# Recognition of a hydrogenase subunit by a nanobody

The target was F420-non-reducing hydrogenase iron-sulfur subunit D, from unclassified Methanomassiliicoccales: MIVCYCCSRSGMPAALSALEGGGLDDVVLREVPCAGAVEQWDVLRSFRQGAEGVLIVGCLLENCAHHYGSEVAARRSVVLERTVMEVGLAQGRVAMVHLAEHQASRFRKAVEDMRASIREGGQA

The starting binder was a 116-residue nanobody: QVQLVESGGGLVQPGGRLRLSCAASGFTSDKYVMQWYRQSPGTERELVAAILISSGGTDYGDSVKGRFTISRDNAKTTVYLEMNSLKPEDTATYYCSAFRRLRDYWGRGTQVTVSS

Computed backbone of the complex, before any changes:
């Protein structure tokens, strides 16, 4: 199971469009106002509830100008991954992607990359 | 093998204080999170507090923020829950739980009863 925290502006529309194309049954979407709102405890809770990977899906950096949500989330994703490693998980179980609302294909690629990271990082 | 042993539960008056302890053994590293959950009959288990054993980072459920404090000892083998300003609504079985490498570990629980 891959839990995707998707910002309302870009991430959710792209993710919903990708889901319509099928083949993403392992994906659970969670809408957030912006990617910068995702905290370490949200991520840990997702893993405890059965997640094997977490994607943070935010806006393109240039489109998030005066709130800086995607830029904050990019820096935070490094910290969030370290937190997940504090509970003994392998590297690569948390990642961030930046996309526009119409880029369902970028969303699919991010999921495929996470699937690969989960396989390569070993089973828990 | 991992063992979690709770202690410190009991009967206390409203407004009172209580301290729960959870002794953890059998972990080979400090790479886990320790959590307190509670459950009253007919309800689902509720997260009360969490601590990352390695870094000491903490989190709390909304209903206990400002009243409860989670901590760990210097040896990182015992986790505490200091419960202040206790209310009848805090009456529950309190469970110590650990999460590491996608595995849950649970203690047997300790009863806390807040009654006049």
């Amino acid at each position: 199971m891959i839990v995707c925290y998707c910002c309302s502006r870009s991430g959710m529309p792209a993710a919903l469009s990708a889901l319509e194309g099928g083949g993403l049954d392992d994906v659970v979407l969670r809408e957030v106002p912006c990617a910068g709102a995702v905290e370490q405890w949200d991520v840990l809770r997702s893993f405890r509830q059965g997640a094997e990977g977490v994607l943070i899906v935010g806006c393109l950096l240039e489109n998030c100008a005066h709130h800086y949500g995607s830029e904050v989330a990019a820096r935070r994703s490094v910290v969030l991954e370290r937190t997940v490693m504090e509970v003994g998980l392998a590297q690569g179980r948390v990642a961030m992607v930046h996309l526009a609302e119409h880029q369902a294909s970028r969303f699919r690629k991010a999921v495929e990359d996470m699937r690969a990271s989960i396989r390569e990082g070993g089973q828990a | 093998q991992v063992q979690l042993v709770e202690s410190g539960g009991g009967l206390v008056q409203p407004g009172g204080r209580l301290r729960l302890s959870c002794a953890a053994s059998g972990f080979t590293s400090d790479k886990y999170v320790m959590q307190w959950y509670r459950q009253s009959p007919g309800t689902e288990r509720e997260l009360v507090a969490a601590i990352l054993i390695s870094s000491g980072g903490t989190d709390y459920g909304d209903s206990v923020k400002g009243r409860f404090t989670i901590s760990r000892d210097n040896a990182k083998t015992t986790v505490y829950l200091e419960m202040n300003s206790l209310k009848p609504e805090d009456t529950a079985t309190y469970y110590c739980s650990a999460f590491r490498r996608l595995r849950d570990y649970w203690g047997r629980g300790t009863q806390v009863t807040v009654s006049s």

The site was largely helical. The target's Trp41 lay against the binder's CDR2, its Glu86 met CDR1 and CDR2, and its Phe47, Arg48, Val87, Gly88 and Leu89 faced CDR3. Numbering is sequential along each chain, and all mutations were in the binder. Every structure and change in binding came from a computational model, with nothing measured.

## Contacts around Glu86, Arg48 and Trp41

The first step, K31Y, replaced a CDR1 lysine that rested against the target's Glu86. It was predicted to be strongly damaging. No reliable binding arrangement emerged, leaving no contacts to explain the loss, and the starting design remained the baseline.

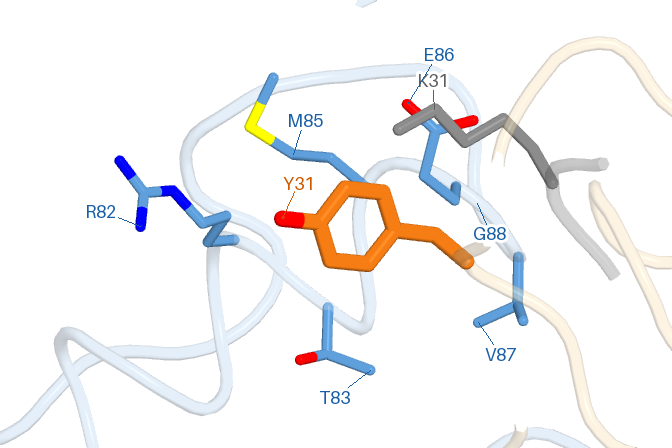
K31Y, with the old side chain in gray, the new one in orange, and target residues including Met85, Glu86 and Val87 in blue. Dashes in these pictures mark polar contacts in a single prediction; some don't hold up in repeat predictions, and the text doesn't count them.

The next step combined T58K and D104W. Thr58 had made a backbone hydrogen bond to the target's Trp41, and Asp104 a salt bridge with its Arg48. The pair was predicted to be advantageous and became the baseline. Lys58 kept the backbone bond and Trp104 lay against Arg48, while the binder's Ser97 lost its hydrogen bond to that arginine. Aromatic rings pair well with arginine, which may have offset the lost salt bridge, but neither mutation was tested alone.

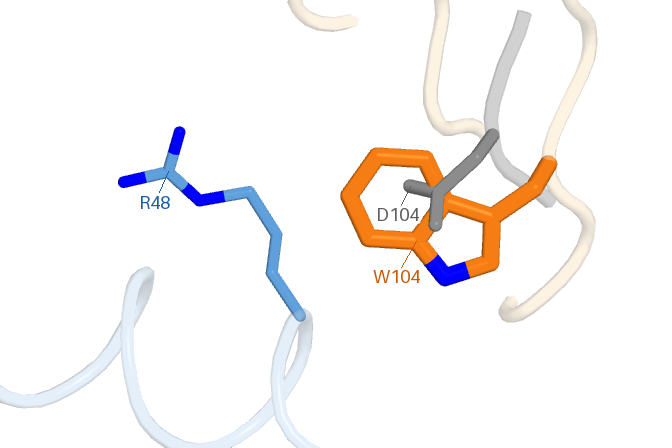
D104W beside the target's Arg48.

D59W and R100F followed. Asp59 had touched the target's Trp41 and formed a salt bridge with its Arg45, whereas Arg100 only grazed its Val87. Predicted to be severely damaging, the combination gave no dependable pose. Trading a charge partner for a bulky ring was a plausible cause, though R100F could have contributed.

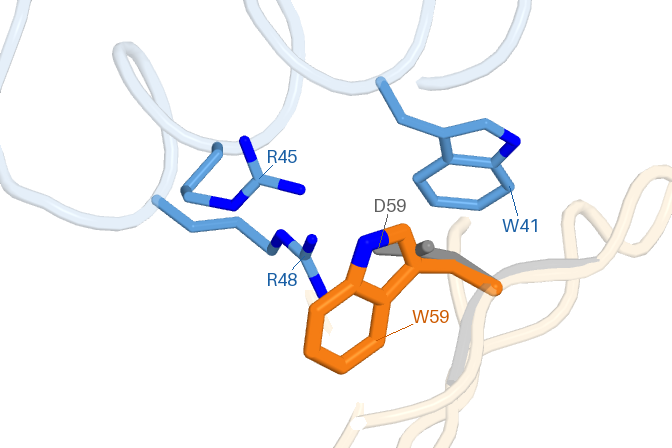
D59W overlaid on the earlier pose, with the target's Trp41, Arg45 and Arg48.

## CDR3 and the patch at Phe47 and Leu89

G57N altered a glycine at the fringe of the target's Trp41, and the accompanying L102A shortened a leucine seated against its Phe47 and Leu89. The predicted effect was highly damaging, and the binder could not be placed with confidence. Alanine was probably too short to cover this hydrophobic patch, although losing glycine's flexibility may also have mattered.

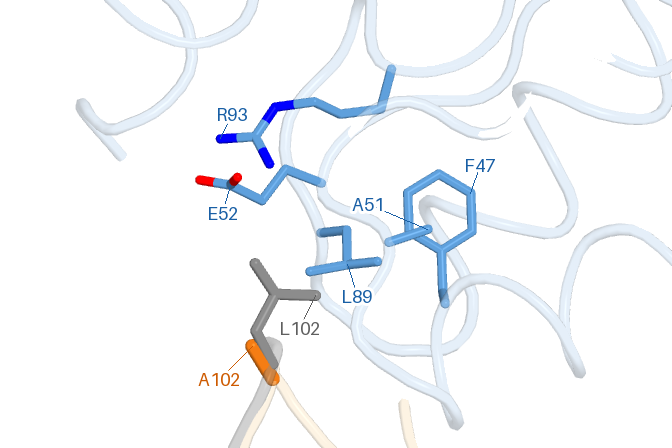
L102A among target residues including Phe47, Glu52 and Leu89.

F99H and L102Y together changed two neighbors of the target's Phe47: Phe99, which also met its Arg48, and Leu102, which also met its Leu89. This step was predicted to be strongly damaging. The binder adopted a different pose, with His99 hydrogen-bonded to the target's Ser17 and Tyr102 to its Glu31. The move suggested that the more polar pair suited the original patch poorly.

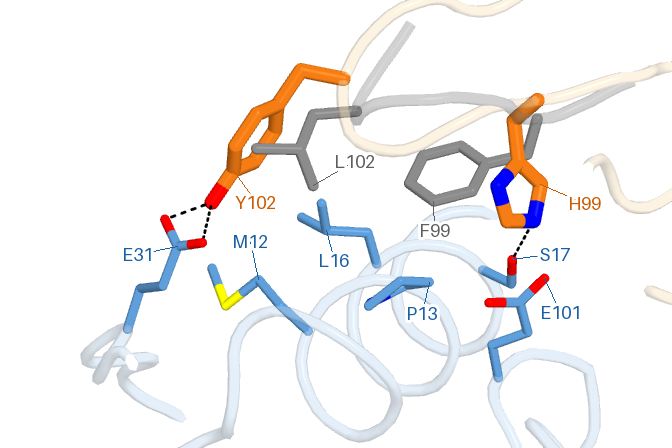
F99H and L102Y, with the old binder overlaid on the new pose, near the target's Pro13, Leu16, Ser17 and Glu31.

## The CDR1 and CDR3 sides of the site

K31Y was then paired with W104G. Lys31 still leaned on the target's Glu86, and Trp104 on its Arg48. Together the mutations were predicted to be advantageous, and both were carried forward. Tyr31 kept the Glu86 contact and Gly104 scarcely reached Arg48, while the binder's Ser97 regained its bond to Arg48 and its Lys58 lost the bond to Trp41. Removing the large ring may have let the arginine settle against Ser97. Since K31Y alone had fared badly, its effect apparently depended on the surrounding sequence.

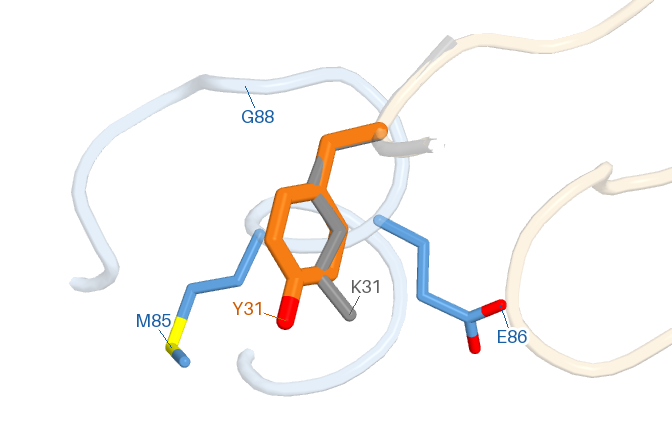
K31Y beside the target's Met85, Glu86 and Gly88.

L102I exchanged the leucine on the target's Phe47 and Leu89 for its isomer. The mutation was predicted to be severely damaging. Ile102 lost Phe47 and only brushed the target's Leu89 and Gln123. Hydrophobicity alone seemed insufficient, and leucine's branch, farther from the backbone, probably fitted the patch better.

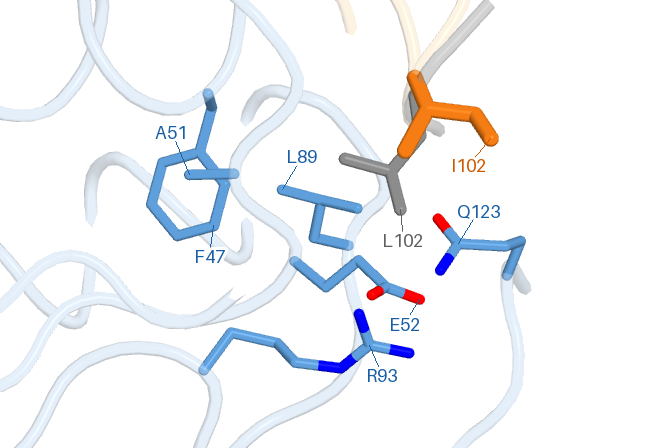
L102I with target residues including Phe47, Leu89 and Gln123.

## The surface around Trp41 and Val87

V33I and S55I came together. Val33 had touched the target's Trp41 and Val87, and Ser55 had hydrogen-bonded to its Glu86 through both backbone and side chain. The result was strongly damaging in the prediction, with no trustworthy pose. Isoleucine cannot replace serine's hydroxyl bond, but the share of each mutation remained unknown.

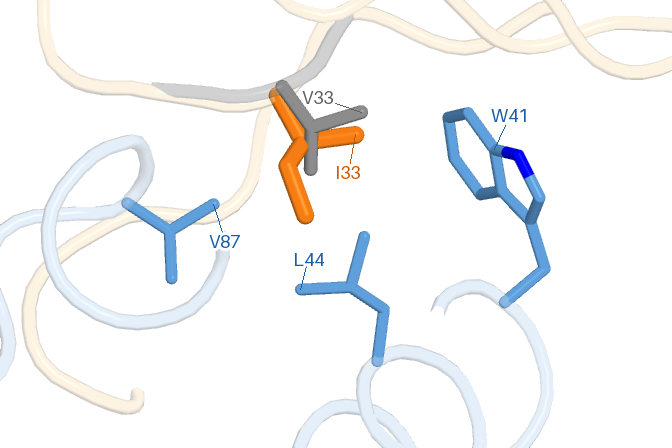
V33I overlaid on the earlier pose, with the target's Trp41, Leu44 and Val87.

V33L alone changed the same valine between the target's Trp41 and Val87. It was predicted to be advantageous and joined the baseline. Leu33 kept the contact with Trp41 and gave up that with Val87. The longer side chain may have fitted the indole ring more closely, though the contacts themselves did not explain the gain.

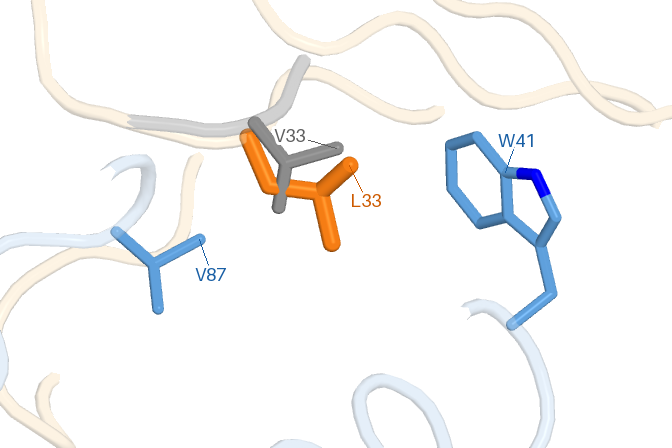
V33L beside the target's Trp41 and Val87.

A50P replaced an alanine lying on the target's Trp41, while S97A replaced the serine bonded to its Arg48. The pair was predicted to be highly damaging and yielded no convincing complex. Proline could have distorted the strand beneath Trp41, and alanine lacked the hydroxyl that held Arg48, so either might have been responsible.

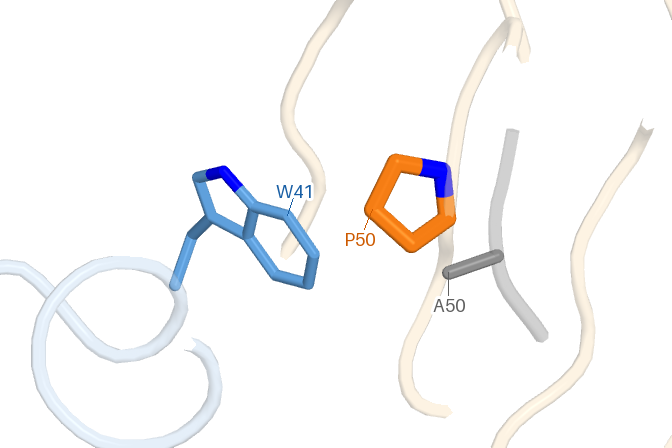
A50P beside the target's Trp41.

R100T changed a CDR3 arginine that only skimmed the target's Val87 and Gly88. Its predicted effect was strongly damaging, and the binder's placement became uncertain. Such faint contacts did not account for the loss. Arg100 may instead have supported the shape of its own loop.

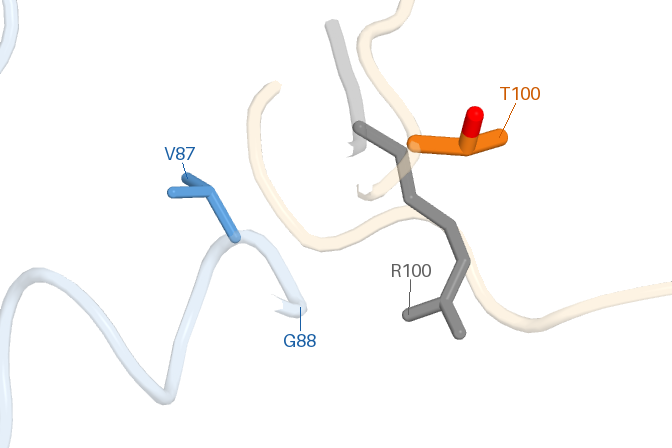
R100T overlaid on the earlier pose, with the target's Val87 and Gly88.

## CDR1 and CDR2 around Glu86

Y31N and S55I altered two partners of the target's Glu86, the tyrosine resting on it and the serine bonded to it. The step was predicted to be damaging. Both new residues touched Glu86, Asn31 made a backbone bond with the target's Gly88, and the binder's Ser54 gained a bond to Glu86. These additions apparently failed to make up for losing the Ser55 bonds and the contact between the binder's Leu52 and Glu86.

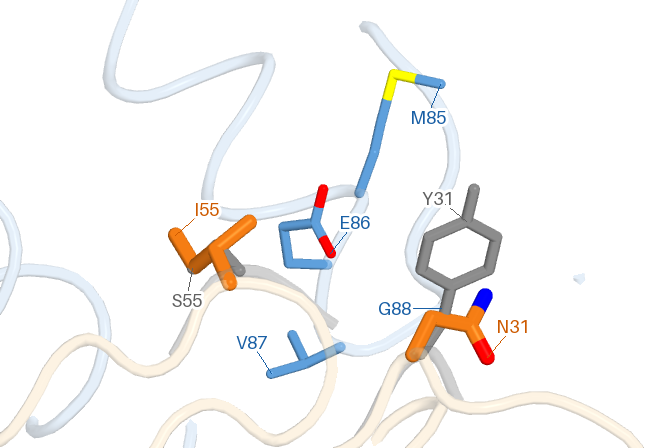
Y31N and S55I with the target's Met85, Glu86, Val87 and Gly88.

In the baseline, Ser54 made only glancing contact with the target's Glu86. The mutation S54D was predicted to be severely damaging. The pose shifted, Asp54 found no stable partner, and the binder lost both the Ser55 backbone bond to Glu86 and a contact between Leu102 and the target's Glu52. Repulsion between neighboring carboxylates was a likely cause.

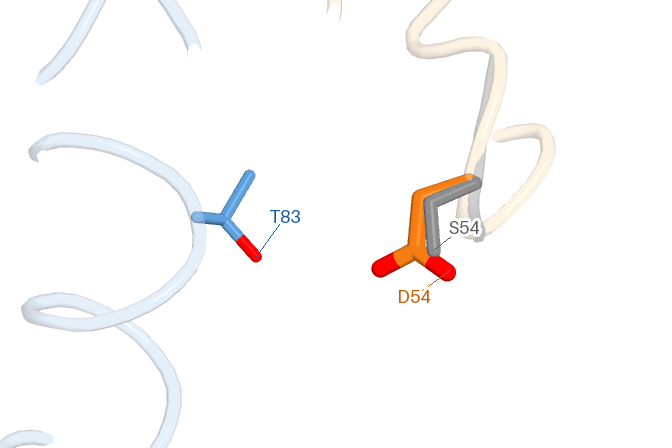
S54D, with the old binder overlaid on the new pose, and the target's Thr83.

Y32F and L52V were tried next. Tyr32 had bonded backbone to backbone with the target's Glu86, and Leu52 had spanned its Trp41, Leu44 and Glu86. A strongly damaging effect was predicted. Phe32 preserved the backbone bond, but Val52 no longer reached Leu44, and the binder's Ser55 lost its backbone bond to Glu86. The shorter valine offered a reasonable explanation, although the missing tyrosine hydroxyl could not be excluded.

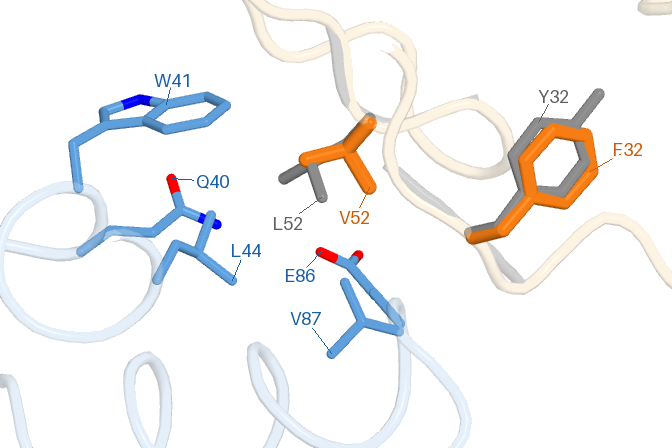
L52V and Y32F with target residues including Trp41, Leu44 and Glu86.

S55T added a methyl group to the serine bonded to the target's Glu86, and G104N gave a side chain to the glycine just within reach of its Arg48. This combination was predicted to be damaging. Asn104 and the binder's Ser54 gained hydrogen bonds to Arg48 and Glu86 respectively, but Thr55 hardly met the glutamate. Again, new bonds elsewhere seemed a poor substitute for those of Ser55.

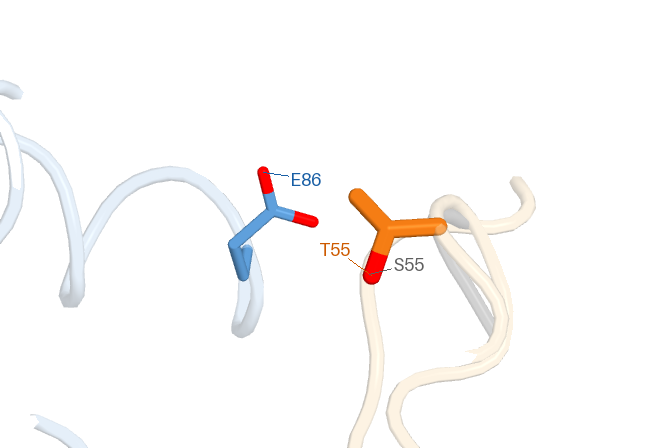
S55T beside the target's Glu86.

Y32H and L52Q revisited the tyrosine bonded to the backbone of the target's Glu86 and the leucine across its Trp41, Leu44 and Glu86. They were predicted to be highly damaging, and no well-defined pose remained. A polar glutamine probably suited the hydrophobic surface poorly, though the histidine's part was unresolved.

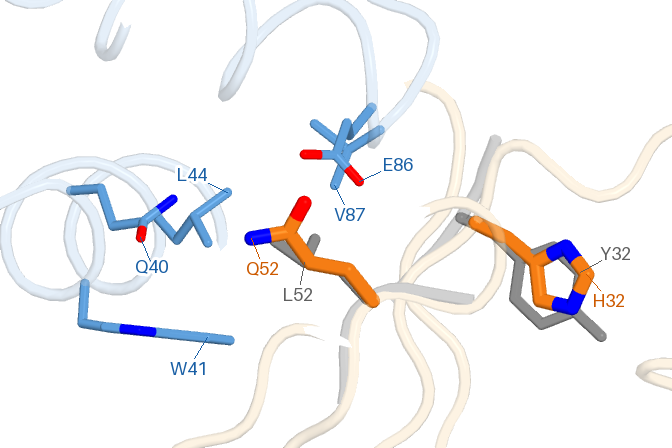
L52Q and Y32H overlaid on the earlier pose, near the target's Trp41, Leu44 and Glu86.

Y32Q and F99A removed two aromatic rings, one from that backbone partner of the target's Glu86 and one lying against its Phe47 and Arg48. The change was predicted to be severely damaging, with no reliable complex. Alanine would have left much of the Phe99 site uncovered, and the Tyr32 ring may also have braced CDR1.

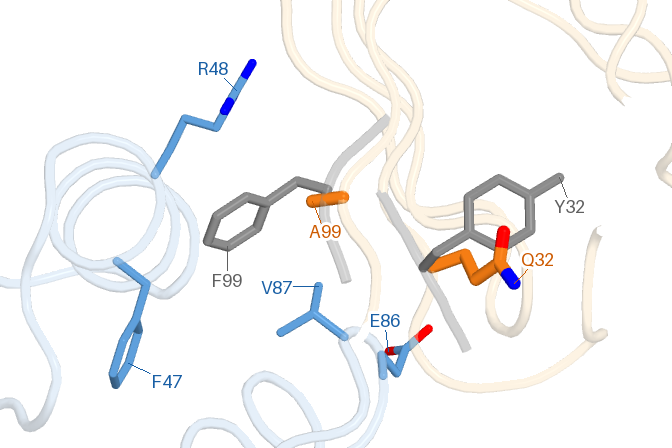
F99A and Y32Q overlaid on the earlier pose, with the target's Phe47, Arg48, Glu86 and Val87.

Y31M replaced the tyrosine resting on the target's Glu86. It was predicted to be tolerated, with essentially no change, and the baseline kept tyrosine. Met31 made the same contact, suggesting that an aromatic ring was unnecessary here.

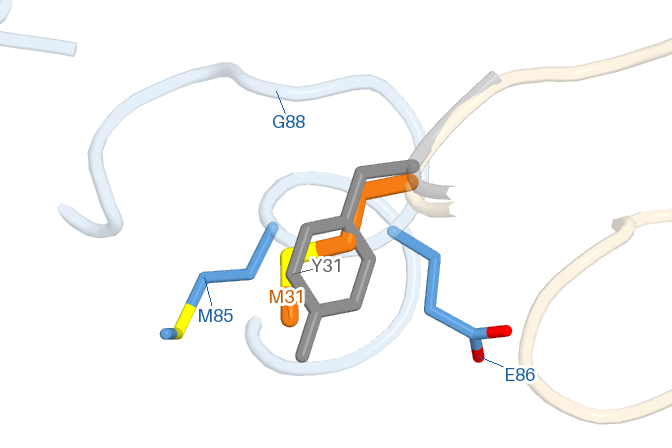
Y31M beside the target's Met85, Glu86 and Gly88.

## The interface as a whole

The best design carried K31Y, V33L, T58K and D104G. Its interface was modelled with confidence, and together the mutations were predicted to be strongly advantageous over the start.

Its sequence was: QVQLVESGGGLVQPGGRLRLSCAASGFTSDYYLMQWYRQSPGTERELVAAILISSGGKDYGDSVKGRFTISRDNAKTTVYLEMNSLKPEDTATYYCSAFRRLRGYWGRGTQVTVSS

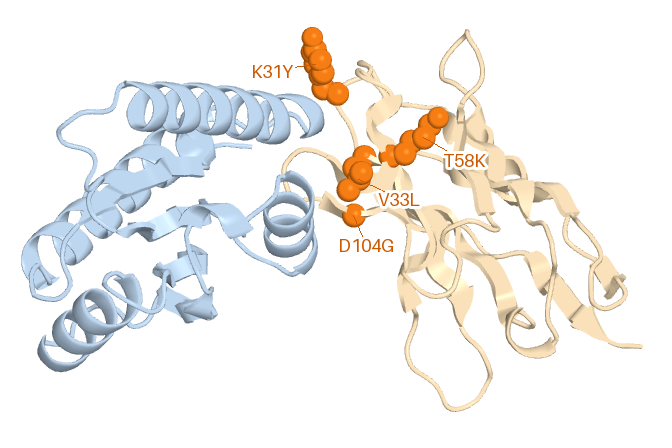
The final complex, with the target in pale blue, the binder in pale orange, and side chains that differ from the start as orange spheres.

The predictions favored closely fitted hydrophobic side chains on two patches. The binder's Leu33, Ala50 and Leu52 covered the target's Trp41, while its Phe99 and Leu102 covered the area around the target's Phe47 and Leu89. Polar contacts framed these patches: the binder's Ser55 and Tyr32 backbone held Glu86, its Gln35 and Ser97 held Arg48, its Asp59 paired with Arg45, and its Arg101 backbone bonded to Val87. Binder position 31 accepted tyrosine or methionine in the final background, and position 104 needed no salt bridge.

The predictions disfavored an acid at binder position 54, isoleucine at 102 and replacement of Arg100. Less directly, through paired mutations, they also argued against smaller or more polar residues at 52, 99 and 102, and against branched replacements for Ser55.